Substitutions in a nanobody against a glycosyltransferase 2-like protein

The target is a glycosyltransferase 2-like domain-containing protein.

Target sequence: MIYILLPAYNEEESLDYLLPKIDKAFKEDMKQEYHIIACDDGSKDKTGEKLRFYSNSLPLTIITHKINRGLGETSRDLFEKVAELSNDEDIVIRMDCDDTHEPEFIPGLLEKIEEGYDVVIASRFVEGGGQEGLDSYRATISRFANLFMKFFFPIDGLKEYSSGFRAYRASTIKHAINTFGNQFIQLKGLGFTATLEKIVKLKIIGAKFGESPFILRYQQKRSESKMVSSITTFGYGTLALLYHWPWGGWRRSYKNIKKLHDE

Starting nanobody, numbered sequentially along its chain: QVQLQESGGGLVQPGGSLRLSCAASGFTLRTYGMSWVRQAPGKGLEVVSDISGFRGKTYYADSVRGRFTISRDNAKNTLYLQMNSLKPEDTAVYYCAKGWSLKGPGNDSYRGPGTQVTVSS

Predicted complex (target, then binder):
């Protein structure tokens, strides 16, 4: 089985474009079974209503929050749910719900998983990757975020740290949840920091990271950006401190855990 | 550019065997669903066999199940159809196709020029 994780908050218009494209990519292009797990994070528009509508015709499970809890809580619930439903051989793909992540790039992610990678990140910064329609301010922030993560959390061959478009081996997710429990995503209230925290926690368990090219089509975005730069910047600093702190930081405190590829 | 080129057709006696090949270029074969489609004289197009892009789940039409085997070699980017116990009814032009469903071609479908298979005594 291939699972698609969709965090949704005020994405009523985007769903009408994204969900049909996902279905076409799996049913027509890949001829592959799939299942969507979407989390409606307390949307104020018709997001919840549209998710229920599509659940009548698409393989779709819905998690509903009564209020907006943020990306961290949404991500936690999505990853815990897929760990419950999936088998070890299954694959999990996380995509933004805002129609900026094209399903046409999914085959490349799956190929890298089959090559033996545990986590594959859709990357703007490898050959064949890129971005379209991103203003210079957001492009600059993106470069600084990746430079910061590269400096504090170097991973061989990884150039893209901030993309939420990723594939995971389900066994890798299950191992991470078994190892960290509630602490797999600790920084739930710090904006997009949970996206980076997952990379750090997966690095700690010894996951093998790969990249596959994609083109971020930001001009297709039909909703407002939900990133708060100051909260995310604070979260990045907090993440680096928690990992590197010499008196009980994660690098030291998780040193003796069972690694993903250990017996 | 997507390109598909079939080969391996020919004349064979009933009960004989042939192996069709389809060389693909312009895309990575292993990640896409592929089909063998045939057209018998005076007939429409029939999907003979499918293989899924991920982990290679296969499908066969009832008329060929147990006799034909679809496979692929990802290193050579080549799709195969092994045809055993051939019958005169299997006489057709065989096409390798991308983006083809049991209901016909999709919006971004491709097929090669085809290879003739003739089963005759």
């Amino acid at each position: 089985m291939i699972y698609i994780l969709l965090p949704a908050y005020n994405e009523e218009e985007s769903l009408d474009y994204l969900l049909p494209k996902i279905d076409k990519a799996f049913k027509e292009d890949m001829k592959q079974e799939y299942h969507i797990i979407a989390c409606d994070d307390g949307s104020k528009d018709k997001t919840g209503e549209k998710l229920r509508f599509y659940s009548n015709s698409l393989p779709l499970t819905i998690i509903t929050h009564k209020i907006n809890r943020g990306l961290g809580e949404t991500s936690r619930d999505l990853f815990e749910k897929v760990a419950e439903l999936s088998n070890d051989e299954d694959i999990v793909i996380r995509m933004d719900c805002d129609d900026t992540h094209e399903p046409e790039f999914i085959p490349g992610l799956l190929e890298k998983i089959e090559e033996g990678y545990d986590v594959v990140i859709a990357s703007r910064f490898v050959e064949g990757g890129g971005q379209e329609g991103l203003d210079s301010y957001r492009a600059t922030i993106s470069r600084f975020a990746n430079l910061f993560m590269k400096f504090f959390f170097p991973i061989d061959g990884l150039k893209e740290y901030s993309s939420g478009f990723r594939a995971y081996r389900a066994s890798t997710i299950k191992h991470a949840i078994n190892t960290f429990g509630n602490q797999f995503i600790q920084l739930k209230g710090l904006g997009f920091t949970a996206t980076l925290e997952k990379i750090v926690k997966l690095k700690i368990i010894g996951a093998k990271f790969g990249e596959s090219p994609f083109i971020l089509r930001y001009q297709q975005k039909r909703s407002e950006s939900k990133m708060v730069s100051s909260i995310t910047t604070f979260g990045y600093g907090t993440l680096a401190l928690l990992y590197h702190w010499p008196w009980g930081g994660w690098r030291r405190s998780y040193k003796n855990i069972k690694k993903l590829h250990d017996e | 550019q997507v390109q598909l080129q079939e080969s391996g057709g020919g004349l064979v006696q009933p009960g004989g065997s042939l192996r069709l090949s389809c060389a693909a270029s312009g895309f990575t074969l292993r990640t896409y669903g592929m089909s063998w489609v045939r057209q018998a004289p005076g007939k429409g197009l029939e999907v003979v066999s499918d293989i899924s892009g991920f982990r290679g789940k296969t499908y066969y039409a009832d008329s060929v199940r147990g006799r034909f085997t679809i496979s692929r070699d990802n290193a050579k980017n080549t799709l195969y159809l092994q045809m055993n116990s051939l019958k005169p009814e299997d006489t057709a032009v065989y096409y390798c196709a991308k983006g083809w469903s049991l209901k016909g071609p999709g919006n971004d479908s491709y097929r090669g020029p085809g290879t003739q298979v003739t089963v005759s005594s």

Every structure and binding effect described here is a computed prediction, and none has been measured.

The first variant changes threonine 28 to asparagine in CDR1 and phenylalanine 54 to valine in CDR2. It is inferior to the starting design by the score. At the start, the binder's Thr28 rests against target Glu111, and Phe54 sits among the target's Ile2, Gln32, Ile91, Leu110 and Glu114. The variant has no reliably predicted binding position. Valine is hydrophobic but may be too short to fill this largely nonpolar patch, although either substitution could be responsible.

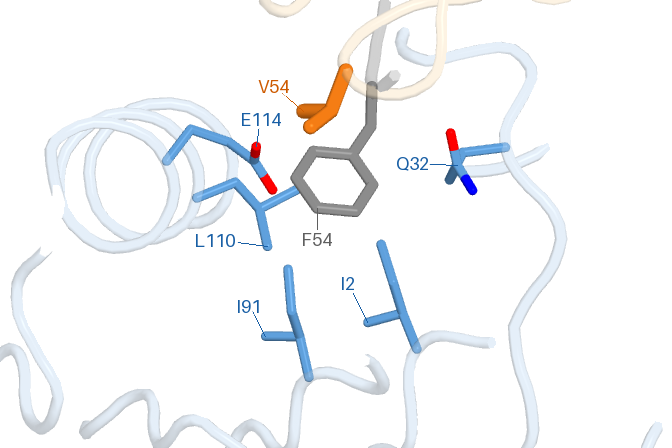
Phenylalanine 54 to valine, with the old side chain in gray, the new one in orange, and target Ile2, Gln32, Ile91, Leu110 and Glu114 in blue. These views use one predicted model apiece and draw its polar contacts as dashes; the text goes by what most predictions agree on, which may be fewer bonds.

Changing arginine 30 to tyrosine in CDR1 and serine 52 to arginine in CDR2 gives a variant that scores as inferior to the start. The binder's Arg30 originally lies against target Glu111, and Ser52 against target Lys31. No dependable complex emerges after the change. A long, positive arginine could crowd and repel that lysine, while tyrosine gives up a charge suited to the glutamate.

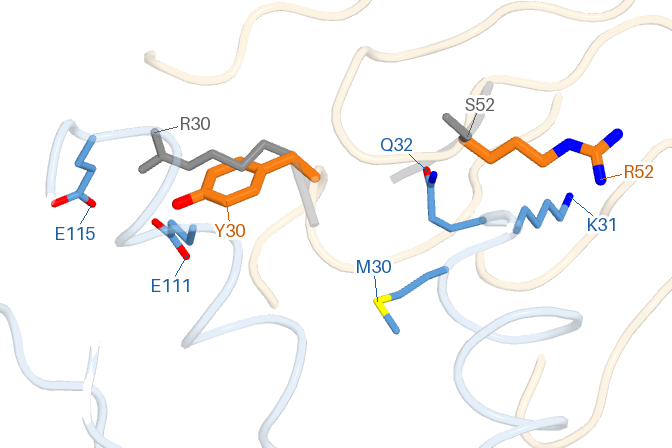
Arginine 30 to tyrosine and serine 52 to arginine, laid onto the earlier pose near target Met30, Lys31, Gln32 and Glu111.

Next, aspartate 108 to proline is tried alone in CDR3. By the score, the result is inferior to the start. The binder's Asp108 forms a salt bridge with Lys24 on a target helix, and with proline the nanobody's placement becomes uncertain. Proline both removes the charge and restricts the backbone, so the cost may come from the lost ion pair or from a reshaped loop.

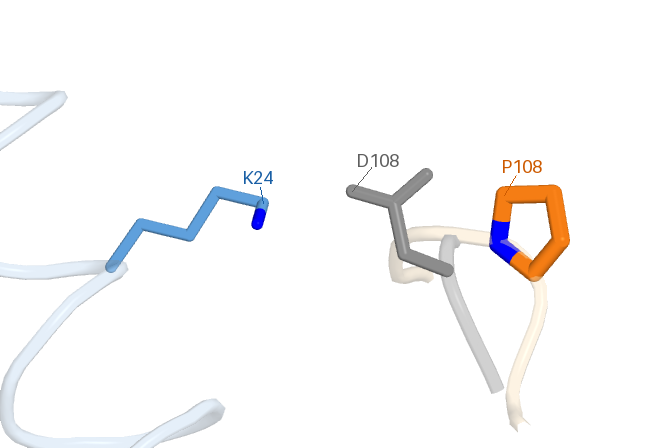
Aspartate 108 to proline, beside target Lys24.

Threonine 28 to asparagine returns, now with serine 52 to tryptophan, and the pair is inferior to the starting design by the score. The original residues touch target Glu111 and Lys31 respectively, but the variant's pose is too uncertain to show what replaces those contacts. Tryptophan may be too bulky for the space serine occupies, though Asn28 could also contribute.

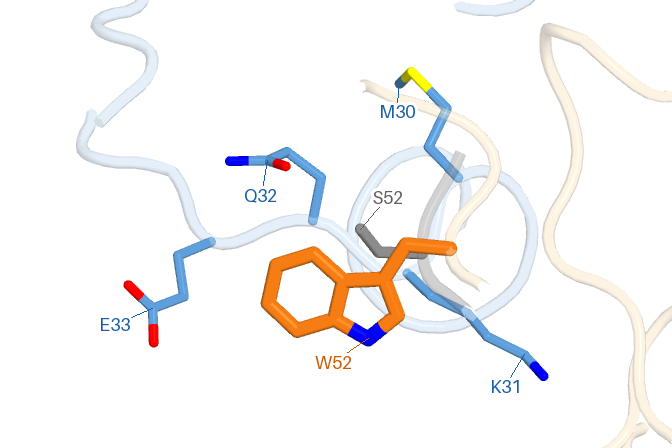
Serine 52 to tryptophan, with target Met30, Lys31, Gln32 and Glu33.

Another variant combines glycine 33 to asparagine in CDR1 with phenylalanine 54 to threonine. The score marks it as inferior, leaving the start as the best design so far. In that design, the binder's Gly33 makes a backbone-to-backbone hydrogen bond with target Asp29. The variant cannot be placed with confidence. A side chain at position 33 might obstruct this close approach, and small, polar threonine is probably a poor replacement for a ring lying against target Ile2 and Ile91.

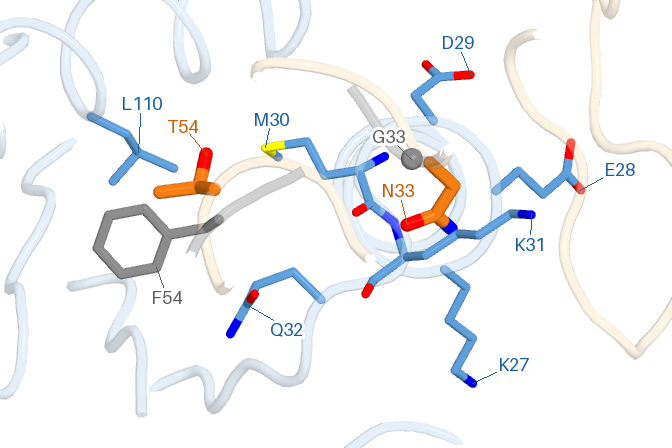
Phenylalanine 54 to threonine and glycine 33 to asparagine, laid onto the earlier pose with target Lys27 through Gln32 and Leu110.

Threonine 31 to phenylalanine in CDR1 is then paired with glycine 53 to isoleucine in CDR2. This variant is superior to the start by the score. Where the binder's Thr31 touches target Pro107 and Glu111, Phe31 lies on Pro107 and Gly108. Ile53 keeps the backbone hydrogen bond that glycine makes to target Met30 and adds packing against Met30 and Pro107. Nearby, the binder's Arg55 gains packing against target Glu114.

Proline and glycine offer a helix surface that a flat ring can cover, and isoleucine can bury the nonpolar area beside it. This plausibly explains the gain, but neither substitution is tested alone. Both are carried forward in the best design so far.

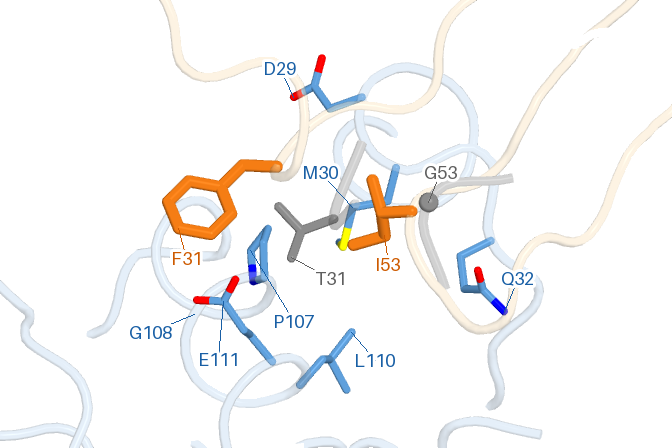
Threonine 31 to phenylalanine and glycine 53 to isoleucine, among target residues including Met30, Pro107, Gly108 and Glu111.

On this new background, CDR1 receives glycine 33 to threonine and methionine 34 to valine. The variant is far inferior by the score. Beforehand, the binder's Gly33 bonds to the backbone of target Asp29 and Met34 only grazes target Lys31; afterward, no trustworthy pose is found. Both new side chains branch close to the backbone, which could disturb the geometry of that hydrogen bond.

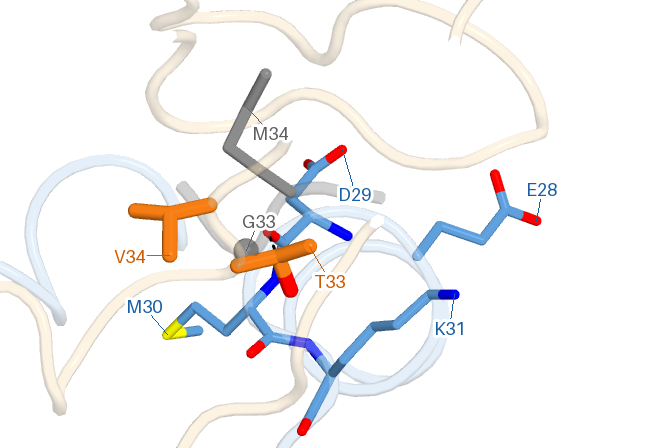
Glycine 33 to threonine and methionine 34 to valine, with target Glu28, Asp29, Met30 and Lys31.

Leucine 29 to phenylalanine, a single substitution in CDR1, scores as far superior to the best design so far. Neither side chain makes a lasting contact with the target, so direct contacts do not explain the result. Elsewhere, the binder's Ser52 gains a hydrogen bond to the backbone of target Lys31. Residue 29 often points into the core of a nanobody, and the larger ring may settle the loops into a more suitable shape. Phe29 is kept, joining Phe31 and Ile53.

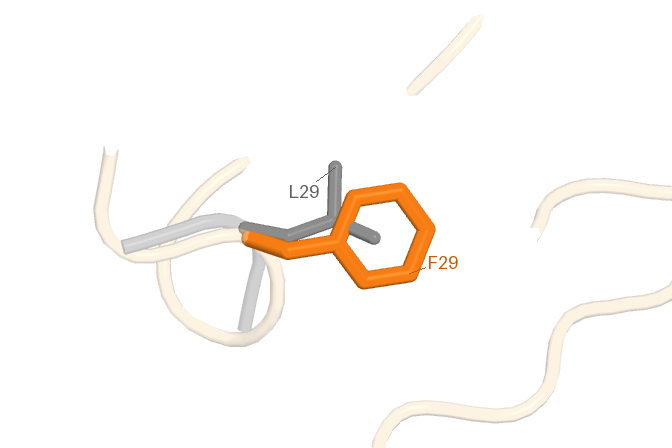
Leucine 29 to phenylalanine, with no target residue close enough to be drawn.

With glycine 106 to aspartate in CDR3, the score is essentially unchanged. The binder's Gly106 only brushes target Glu28, and Asp106 holds no steady contact. The salt bridge between binder Asp108 and target Lys24, absent from the best design so far, reappears without an evident net benefit. Position 106 seems peripheral to the interface, and the substitution is not kept.

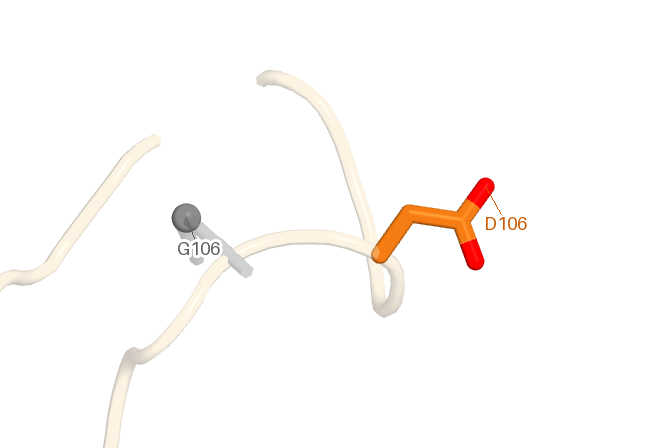
Glycine 106 to aspartate, with the old binder laid onto the new pose and no target residue near enough to draw.

Serine 101 to asparagine, also in CDR3, scores about level with the best design so far. The binder's Ser101 makes only glancing contact with target Glu28 and Lys31, whereas the longer Asn101 rests against Glu28. A contact between polar groups may do little more than replace their interactions with water. Serine stays.

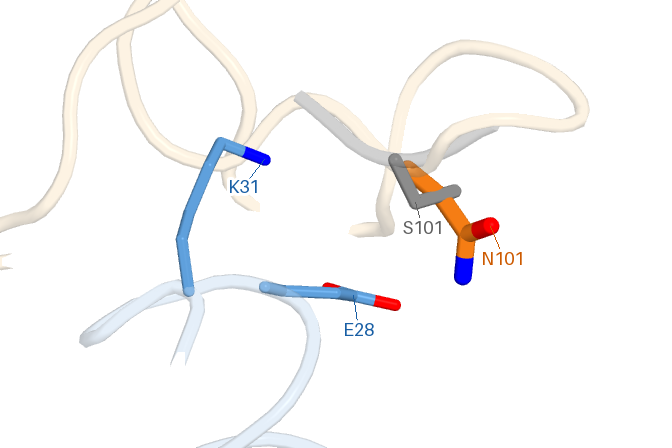
Serine 101 to asparagine, near target Glu28 and Lys31.

The next variant changes isoleucine 51 to tyrosine in CDR2 and tryptophan 100 to aspartate in CDR3. By the score it is far inferior to the best design so far. The binder's Ile51 scarcely reaches target Lys31, while Trp100 hydrogen-bonds to that lysine through its backbone. The variant yields no reliable complex. Aspartate could in principle make the same backbone bond, so the loss may reflect altered support for the loops from either substitution.

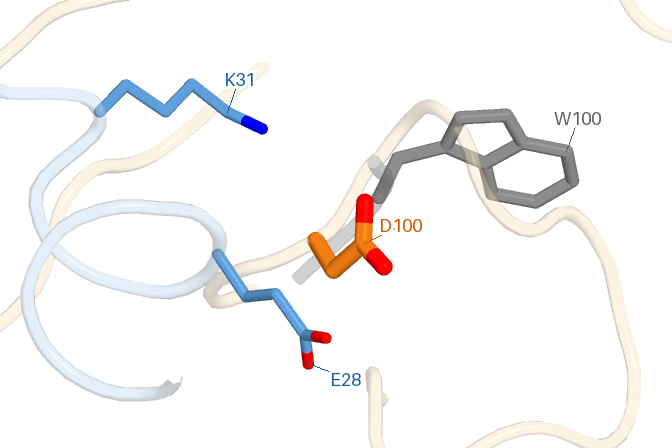
Tryptophan 100 to aspartate, with target Glu28 and Lys31.

Glycine 33 to methionine, together with glycine 99 to aspartate in CDR3, is also far inferior by the score. In the best design so far, Gly33 bonds to the backbone of target Asp29, and Gly99 lightly touches target Glu28 and Asp29. The variant's position on the target is unresolved. Both substitutions add bulk where the chains approach closely, and aspartate would bring a negative charge toward two acidic residues.

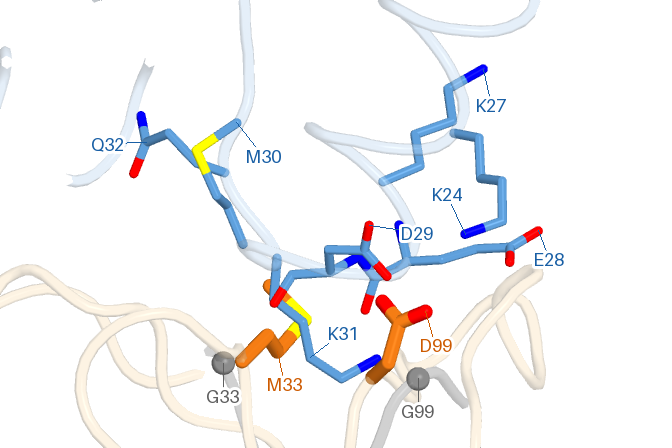
Glycine 33 to methionine and glycine 99 to aspartate, laid onto the earlier pose with target Lys24 and Lys27 through Gln32.

Changing arginine 30 to aspartate and glycine 33 to lysine produces a variant that scores as far inferior to the best design so far. The binder's Arg30 packs against target Glu111 and forms a salt bridge with it, whereas Asp30 has no stable partner. The nanobody adopts a different pose, in which Lys33 meets target Glu114 through a backbone hydrogen bond, packing and a salt bridge, replacing the bond to Asp29. These new contacts apparently do not compensate for losing the earlier arrangement.

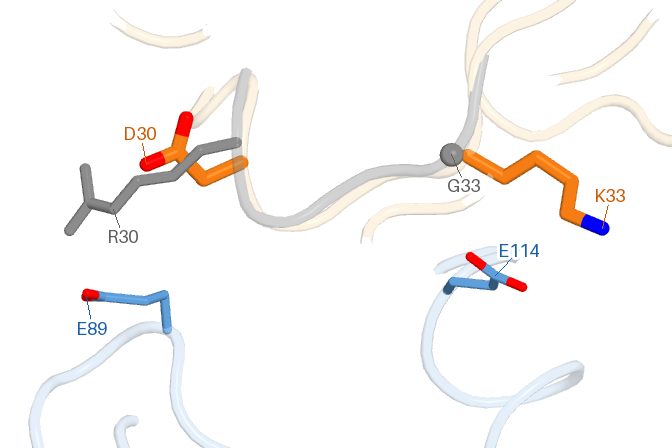
Glycine 33 to lysine and arginine 30 to aspartate, with the old binder laid onto the new pose beside target Glu89 and Glu114.

Phenylalanine 31 to methionine is combined with glycine 99 to lysine, and the score rates the pair far inferior to the best design so far. The change removes the ring lying on target Pro107 and Gly108 and adds a long side chain near target Glu28 and Asp29. No convincing pose results. Lysine should suit those acidic neighbors, yet variants with either charge at binder position 99 fare badly. Limited space is a possible cause, though each also carries a second substitution.

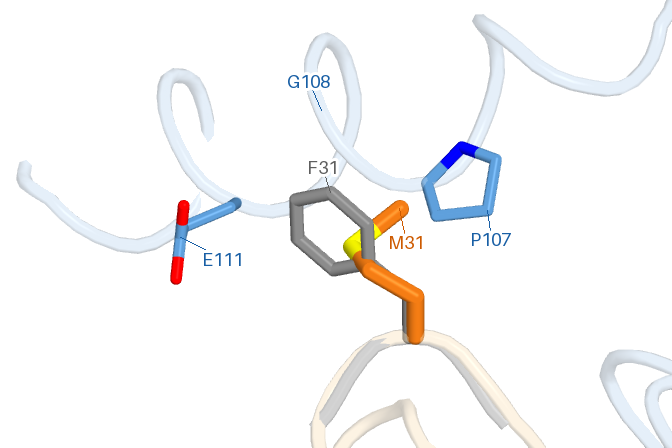
Phenylalanine 31 to methionine, laid onto the earlier pose with target Pro107, Gly108 and Glu111.

The best design overall carries leucine 29 to phenylalanine, threonine 31 to phenylalanine and glycine 53 to isoleucine. It is far superior to the start by the score, and its interface is predicted with confidence.

Final nanobody sequence: QVQLQESGGGLVQPGGSLRLSCAASGFTFRFYGMSWVRQAPGKGLEVVSDISIFRGKTYYADSVRGRFTISRDNAKNTLYLQMNSLKPEDTAVYYCAKGWSLKGPGNDSYRGPGTQVTVSS

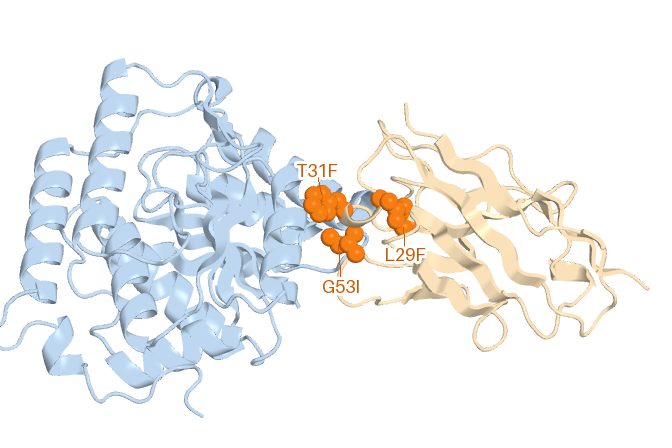
The whole final complex, with the target in pale blue, the binder in pale orange and the side chains that differ from the start as orange spheres.

Against this target, the predictions favor a binder that holds the stretch from Asp29 to Gln32 with hydrogen bonds. The backbones of binder Gly33 and Ile53 pair with those of target Asp29 and Met30. The binder's Ser35, Ser52 and Trp100 bond to target Lys31, with Asp50 packed alongside, and Ser52 also bonds to target Gln32.

Beside this network, they favor hydrophobic side chains: Phe31 over target Pro107 and Gly108, Ile53 against target Met30 and Pro107, and Phe54 against target Ile2 and Ile91. The binder's Arg30 and Arg55 supply positive partners for target Glu111 and Glu114, although Arg55 also lies near the like-charged target Arg169. Phenylalanine at binder position 29 brings a large predicted gain, probably by supporting the loops from within.

The predictions also favor keeping glycine at binder positions 33 and 99 and serine at 52. They disfavor proline at 108, along with variants that shrink Phe54, replace Trp100 or remove the positive charge of Arg30. Apart from the proline, these cautions rest on paired substitutions, so the share of each position remains uncertain.